# Substitutions in a nanobody against transcription factor E

The target was the HTH TFE/IIEalpha-type domain of transcription factor E from *Methanococcus aeolicus*.

Target sequence: NNPIIQQVLLEILGDDINGFNVLEALTELTEVTDDEISRQLDLKLNTVRKLLYKLYDARLVDYNREKDEETNWYSYTWRATFTKLP

Starting nanobody (VHH), numbered sequentially along the chain: EVQLVESGGGLVQPGGSLTLSCAASGFTFSLFQMAWYRQAPGKKRELVAGIDIFGLTEYMDSVKGRFTISRDNAKNSVYLQMNSLRAEDTAVYYCATEGVDENGFSVPLSHLWGQGTLVTVSS

Modelled complex:
């Protein structure tokens, strides 16, 4: 539990437990799609995406994108920019 | 309910231009990738152009330099500007978003799209 990281999270997310749970899922799963987060936390995809982009703006998460060969559509995998929450 | 409504299709001569529009509702548009697909009779539906939430675009090879996808998040709309149209561009064009059902729940490997708008390129 790094107190600087905790303070930054409080400032970005306030008391929004969903945002903290999204970030925690990313540290446990290492690289995960928004769809996987949505299913794991039982949250609508729209809610998950809003939280991920808020965290992205704060540089707490990052993404890679990958082309699905069946659809030729891109999907995104998300990860925390730090290695763990101490 | 998520809805995608295409418009702007029609009959146009080879070398002509059209602008397709897609009005989206029922979801936070700025947080979703958008794309245009097309389907000619007897052919598979194919990706024409895509645009992500950061504005990064992709195009199929045969339309690069002729088609431009754009989005206007204030109007919940995505557009396809089609220039230098050819007979092989004749198809029903569909606006699409990915990975979500009508109620905003995740649906892996699926697209939500509208009813389509017909583009016919003929003399």
């Amino acid at each position: 539990n790094n107190p600087i990281i905790q303070q930054v999270l409080l400032e970005i997310l306030g008391d929004d437990i969903n945002g903290f749970n999204v970030l925690e899922a990313l540290t446990e799963l290492t690289e995960v799609t928004d769809d996987e987060i949505s299913r794991q936390l039982d949250l609508k995809l729209n809610t998950v995406r809003k939280l991920l982009y808020k965290l992205y703006d704060a540089r707490l998460v990052d993404y890679n994108r990958e082309k699905d060969e069946e659809t030729n559509w891109y999907s995104y995998t998300w990860r925390a920019t730090f290695t763990k929450l101490p | 309910e998520v809805q995608l409504v295409e418009s702007g299709g029609g009959l146009v001569q080879p070398g002509g231009s059209l602008t397709l529009s897609c009005a989206a509702s029922g979801f936070t548009f700025s947080l979703f990738q958008m794309a245009w697909y097309r389907q000619a009779p007897g052919k598979k539906r194919e990706l024409v152009a895509g645009i992500d939430i950061f504005g990064l675009t992709e195009y199929m090879d045969s339309v690069k330099g002729r088609f431009t996808i754009s989005r206007d998040n204030a109007k919940n709309s995505v557009y396809l500007q089609m220039n230098s149209l050819r007979a092989e561009d004749t198809a029903v064009y569909y606006c699409a978003t990915e990975g979500v059902d009508e109620n905003g729940f995740s649906v892996p490997l699926s697209h939500l799209w509208g009813q389509g708008t017909l583009v016919t390129v003929s003399s």

All structures and binding outcomes were predicted from computer models of the interface, and none was measured.

## Trial 1: H111S

With H111S in the sequence, predicted affinity was about the same as that of the starting design. The binder's H111, in CDR3, had rested against target W73. Serine still touched that ring and also hydrogen-bonded to it, but the extra bond brought no evident benefit, and histidine was retained.

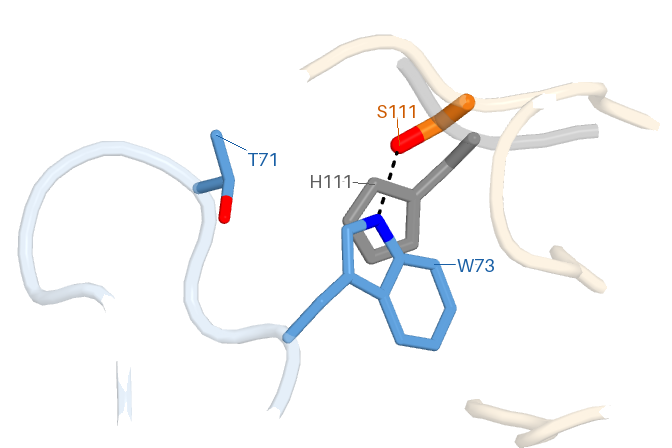
H111S beside target T71 and W73, with the old side chain in gray, the new one in orange and the target's residues in blue. In every panel, a dashed line is a polar contact in that particular model; a bond that most other predictions lack is treated as absent in the text.

## Trial 2: A35Y

The A35Y variant matched the starting design in predicted binding and was set aside. In the binder's CDR1, A35 had touched target W73, whereas the much larger tyrosine also reached target Y74 and hydrogen-bonded to its backbone. Binder D52 and F54 gained packing, while binder T28, Q33 and L47 each lost some, so the changes may have cancelled out.

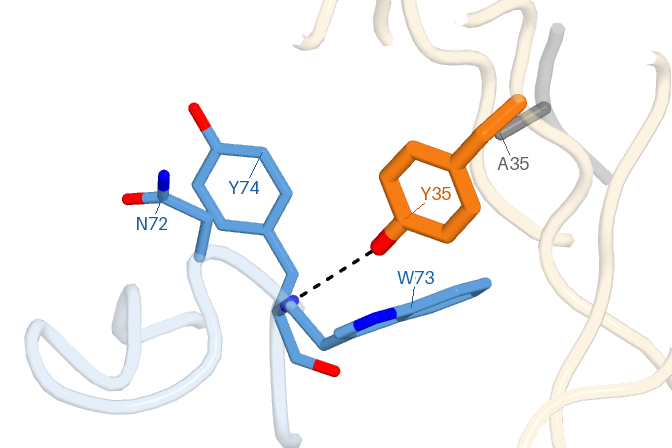
A35Y with target N72, W73 and Y74.

## Trial 3: E98D

E98D was predicted to leave binding essentially unchanged, and glutamate stayed. The binder's E98, in CDR3, had formed a salt bridge with target R49 and lain against target W73. Aspartate carries the same charge on a shorter side chain, which may have been sufficient, although its placement was too uncertain to show whether the bridge survived.

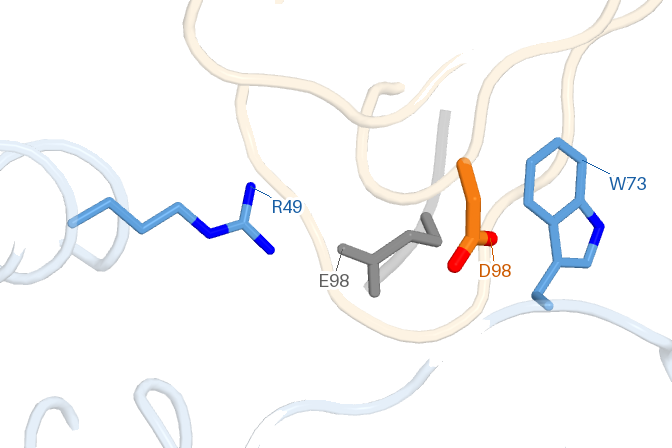
E98D with target R49 and W73.

## Trial 4: T28D

The computed affinity of the T28D variant came out even with that of the starting design, which remained the best so far. The binder's T28, in CDR1, had hydrogen-bonded to N46 and touched K50, both in a target helix. An aspartate might in principle pair with that lysine, but the model gave no reliable position for it.

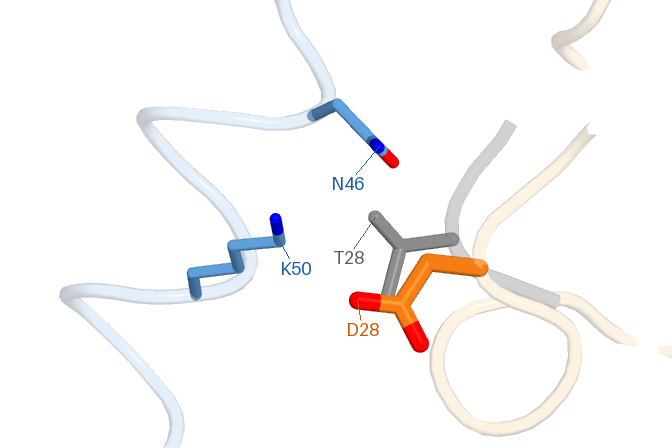
T28D with target N46 and K50.

## Trial 5: L56V

Compared with the starting design, L56V was judged equivalent in modelled binding and was not adopted. The binder's L56, in CDR2, had leaned on R65 in a target strand, and the shorter valine only grazed that residue. Close packing there therefore appeared to contribute little.

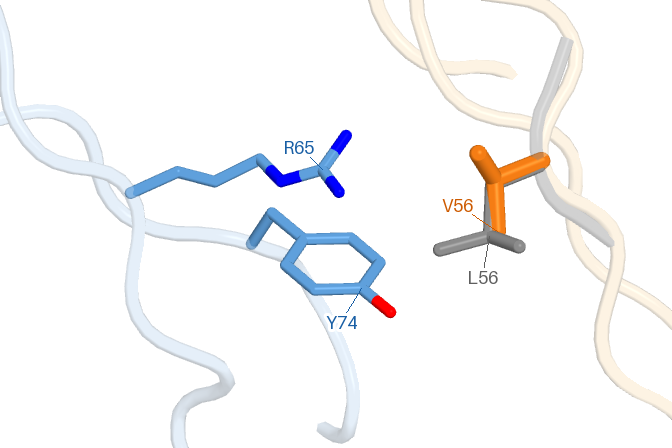
L56V with target R65 and Y74, the old binder superimposed on the new pose.

## Trial 6: T28S

Once T28S was introduced, affinity was expected to stay about the same, and the starting design was kept. Serine has the hydroxyl of threonine without its methyl group, but it could not be placed well enough to tell whether the contacts with target N46 and K50 persisted. Together with T28D, the result suggested that binder position 28 did not specifically need threonine.

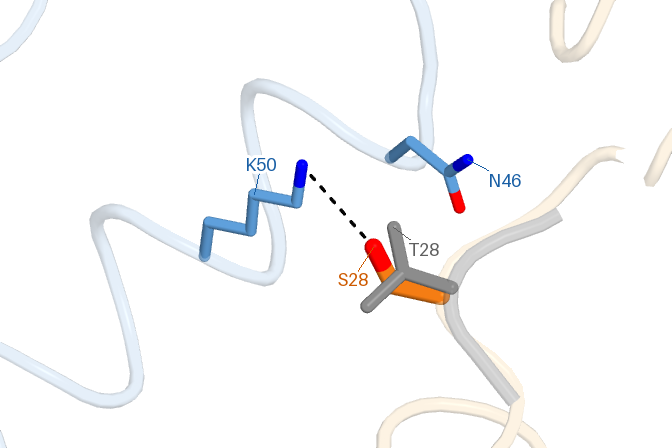
T28S with target N46 and K50.

## Trial 7: L31Y

The L31Y variant stood level with the starting design in the predictions, so leucine remained. The binder's L31, in CDR1, had lain across the helical target residues R49, K50 and Y53, with a backbone hydrogen bond to R49. Tyrosine reproduced all these contacts, suggesting that an aromatic ring could cover this surface as well as an aliphatic side chain.

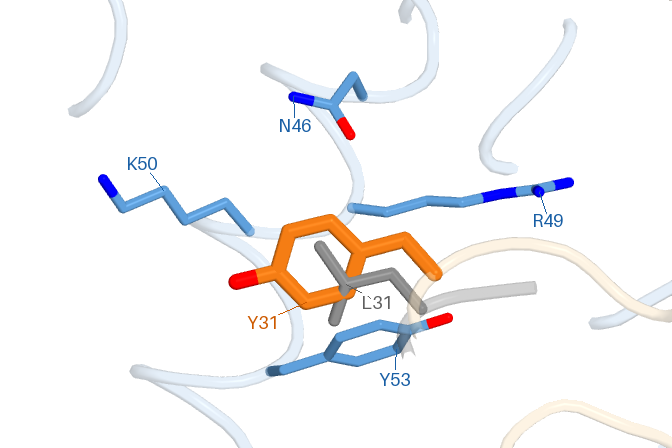
L31Y with target N46, R49, K50 and Y53.

## Trial 8: L109G

L109G was predicted to strengthen binding greatly, and the variant became the best design so far. This CDR3 position hardly met the target in either form: leucine had brushed target D68, and glycine brushed target T71.

The larger changes lay elsewhere. Binder S110 gained a backbone hydrogen bond to target W73, and binder F105 and S106 settled against target D42 and D35, respectively. Binder F32 lost its packing against target N46, and binder N103 its backbone hydrogen bond to target K44. Glycine permits backbone conformations that leucine disfavors, so it may have let the loop fit the target better through its neighbors.

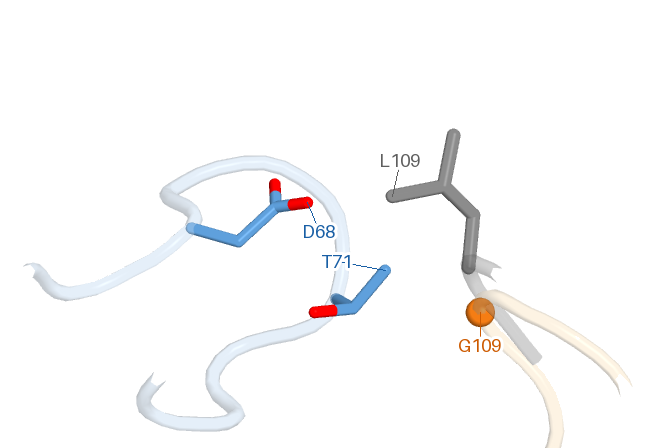
L109G with target D68 and T71.

## Trial 9: H111S

The predicted affinity of H111S, now tested alongside L109G, came out even with that of the best design so far, and histidine was again retained. Serine replaced the histidine's packing against target W73 with a hydrogen bond, while binder S110 lost its backbone bond to the same residue. Binder Q33 and F54 gained packing and binder E58 lost some, with no apparent net advantage.

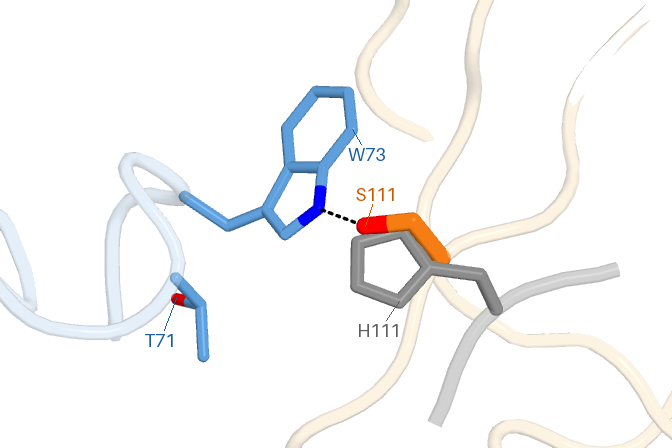
H111S with target T71 and W73.

## Trial 10: E98L

Against the best design so far, the modelled binding of E98L was judged far worse, and the substitution was rejected. Leucine could not form the salt bridge that binder E98 had made with target R49, and its own contacts could not be established. Since aspartate had been tolerated here, loss of the negative charge was the likeliest explanation.

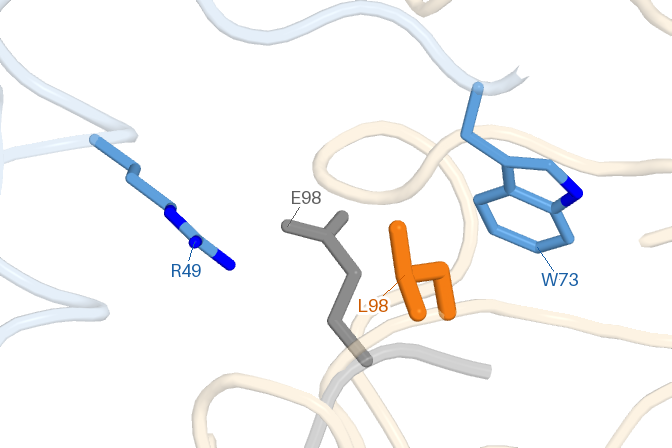
E98L with target R49 and W73.

## Trial 11: L31Q

With L31Q in place, predicted affinity fell, so the binder kept leucine. Glutamine preserved the backbone hydrogen bond to target R49 and the packing against target R49 and Y53, but touched target N46 instead of K50. Binder E58 and S106 also lost packing, although binder H111 gained some. As leucine and tyrosine had performed alike, the site seemed to prefer a broad nonpolar surface, which suits the long hydrocarbon stems of arginine and lysine.

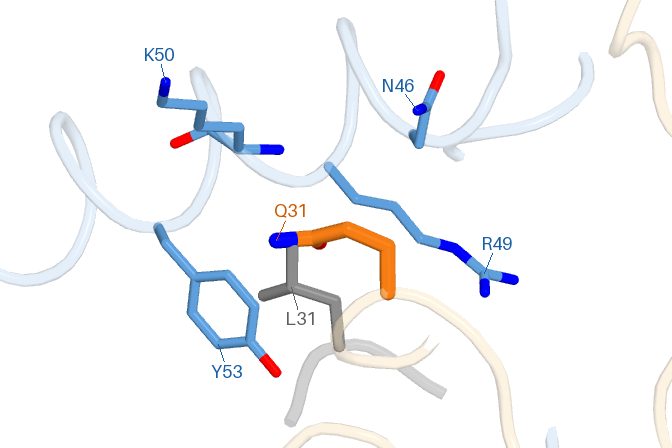
L31Q with target N46, R49, K50 and Y53.

## Trial 12: I53V

The I53V variant outperformed the best design so far in predicted binding and was carried forward. In the binder's CDR2, I53 had by this stage rested on target Y76, whereas valine, smaller by one carbon, rested on target Y53. The adjacent binder F54 gained contact with target Y53 and W78. Binder L31 also reached target N46, to which binder T28 lost its hydrogen bond. The smaller side chain may have helped F54 settle among the target's aromatic rings.

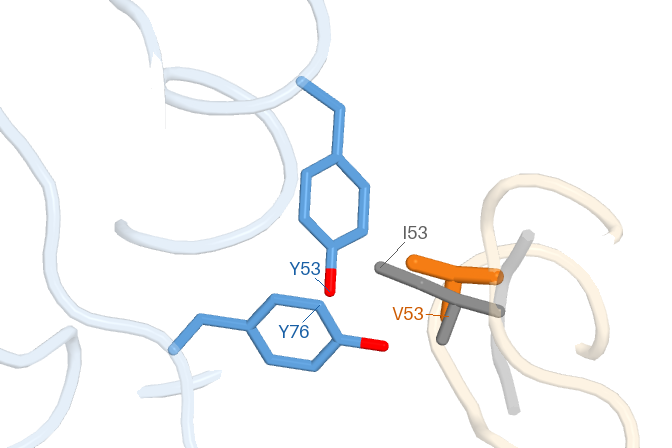
I53V with target Y53 and Y76.

## Trial 13: S106L

S106L was predicted to strengthen binding and joined L109G and I53V in the best design so far. In the preceding model, the binder's S106 in CDR3 had made only glancing contact with L45 in a target helix. Leucine packed against that residue and made a backbone hydrogen bond to target N46, and binder P108 also closed onto L45. Burial of this nonpolar target side chain plausibly contributed to the gain.

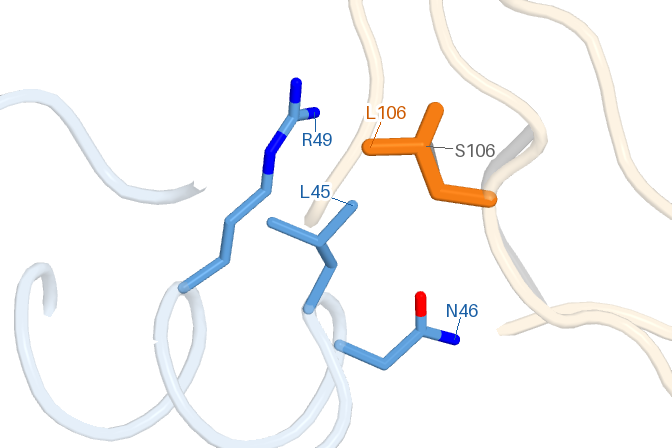
S106L with target L45, N46 and R49.

## Trial 14: V107I

The computed affinity of V107I came out level with that of the best design so far, and valine stayed. Neither side chain made lasting contact with the target from this CDR3 position, so the added carbon presumably had nothing to engage.

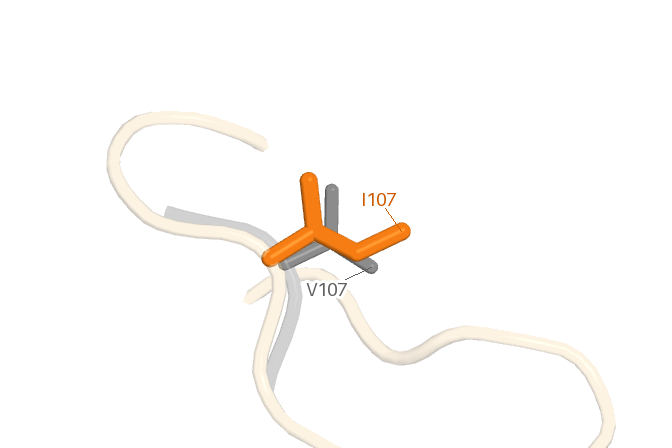
V107I, with no target residue near enough to be drawn.

## Trial 15: E58D

The E58D variant was judged equivalent to the best design so far in predicted binding and was not taken further. The binder's E58, in CDR2, had formed a salt bridge with target K67 and lain against target Y74. Aspartate kept the bridge without the packing, suggesting that side-chain length mattered little here.

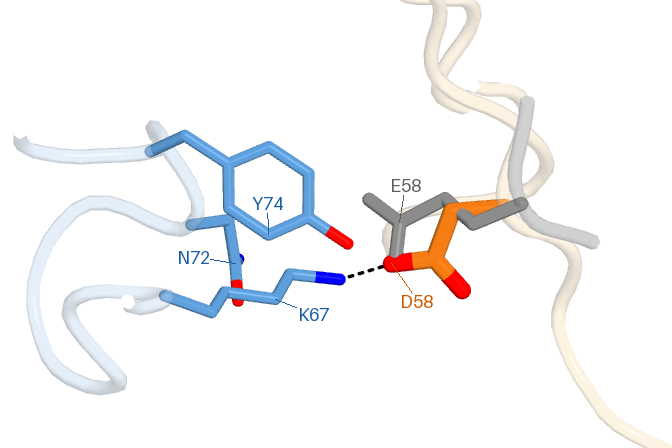
E58D with target K67, N72 and Y74.

## Trial 16: F54Y

Once F54Y was introduced, predicted affinity dropped sharply, and phenylalanine was retained. The binder's F54, in CDR2, had sat in an aromatic cluster of target Y53, Y56, Y63, Y76 and W78. Tyrosine kept contact with the target's tyrosines but lost W78, and binder L31 no longer packed against target R49. The added hydroxyl, for which no hydrogen bond was seen, may have been costly to bury or may have displaced the ring.

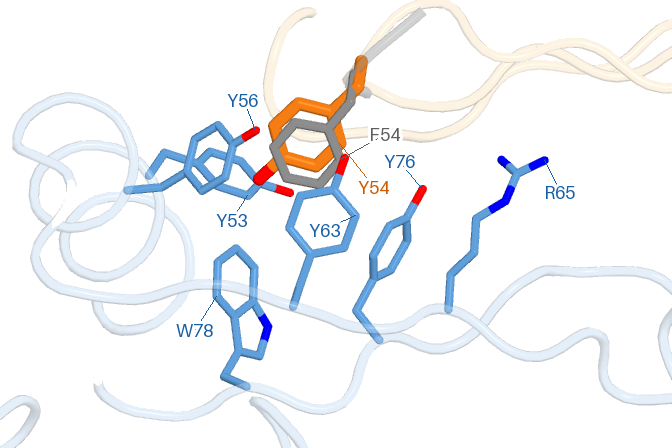
F54Y with target Y53, Y56, Y63, R65, Y76 and W78.

## Trial 17: D52Y

D52Y was predicted to weaken binding severely and was discarded. The binder's D52, in CDR2, had made a salt bridge with target R65 and a hydrogen bond to target Y76. Tyrosine lay against target Y74 and Y76 but made neither polar interaction. Binder Q33 also lost packing against target Y74, and binder S110 and H111 lost hydrogen bonds to target W73 and T71, respectively. Both the missing charge and the added bulk probably contributed.

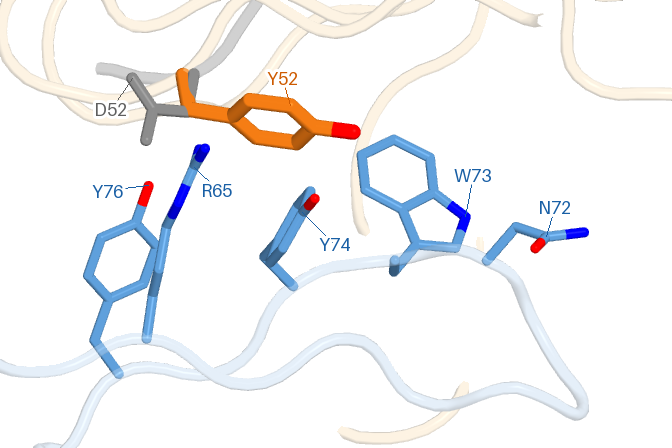
D52Y with target R65, N72, W73, Y74 and Y76.

## Trial 18: F105H

The F105H variant matched the best design so far in modelled binding, so phenylalanine stayed. The binder's F105, in CDR3, had rested against target K44 and N46, while histidine hydrogen-bonded to N46 instead. This polar patch seemed to accept either kind of contact.

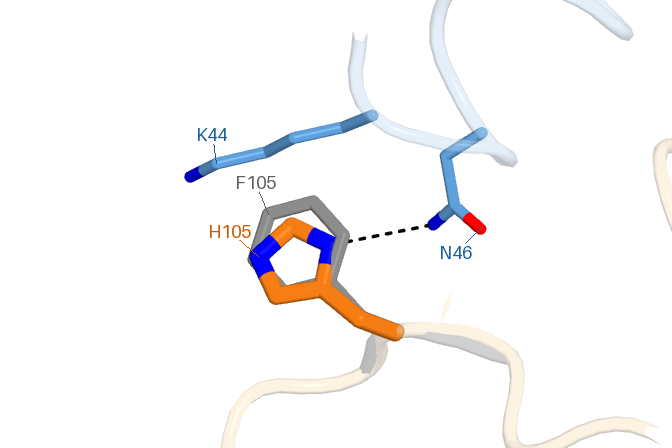
F105H with target K44 and N46.

## The final design: I53V, S106L and L109G

The best design overall was that of trial 13, carrying I53V, S106L and L109G. It was predicted to bind far better than the starting design, and its interface was modelled with moderate confidence.

Final sequence: EVQLVESGGGLVQPGGSLTLSCAASGFTFSLFQMAWYRQAPGKKRELVAGIDVFGLTEYMDSVKGRFTISRDNAKNSVYLQMNSLRAEDTAVYYCATEGVDENGFLVPGSHLWGQGTLVTVSS

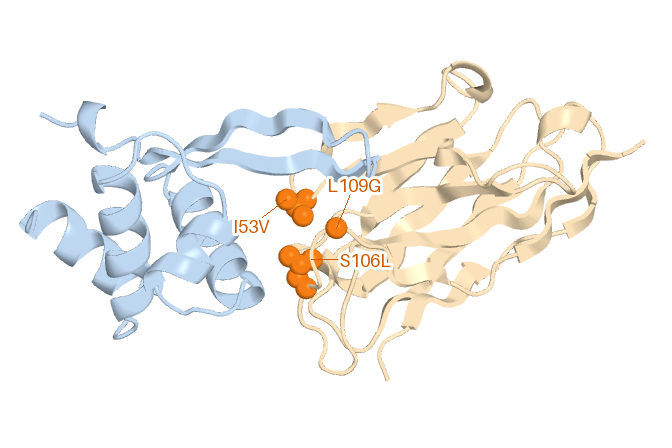
The whole final complex, with the target in pale blue, the binder in pale orange and the side chains that differ from the start as orange spheres.

## What the predictions favored

The predictions favored acidic side chains facing the target's arginines: aspartate at binder position 52 for target R65, and glutamate or aspartate at binder position 98 for target R49. Either acid also served at binder position 58, opposite target K67. The target's aromatic cluster was best met by binder F54, with the compact V53 beside it.

Along the target helix, the models preferred leucine or tyrosine at binder position 31, and leucine at binder position 106 to cover target L45. Glycine was strongly favored over leucine at binder position 109, probably for the freedom it gave CDR3. Binder Q33, A35, S110 and H111 completed the interface around target W73.

The substitutions to avoid were those that replaced the acid at binder position 52 or 98 with an uncharged, largely nonpolar side chain, added a hydroxyl to F54 or, less severely, put glutamine at position 31. The alternatives tried at binder positions 28, 35, 56, 105, 107 and 111 made little predicted difference, even when they added a hydrogen bond.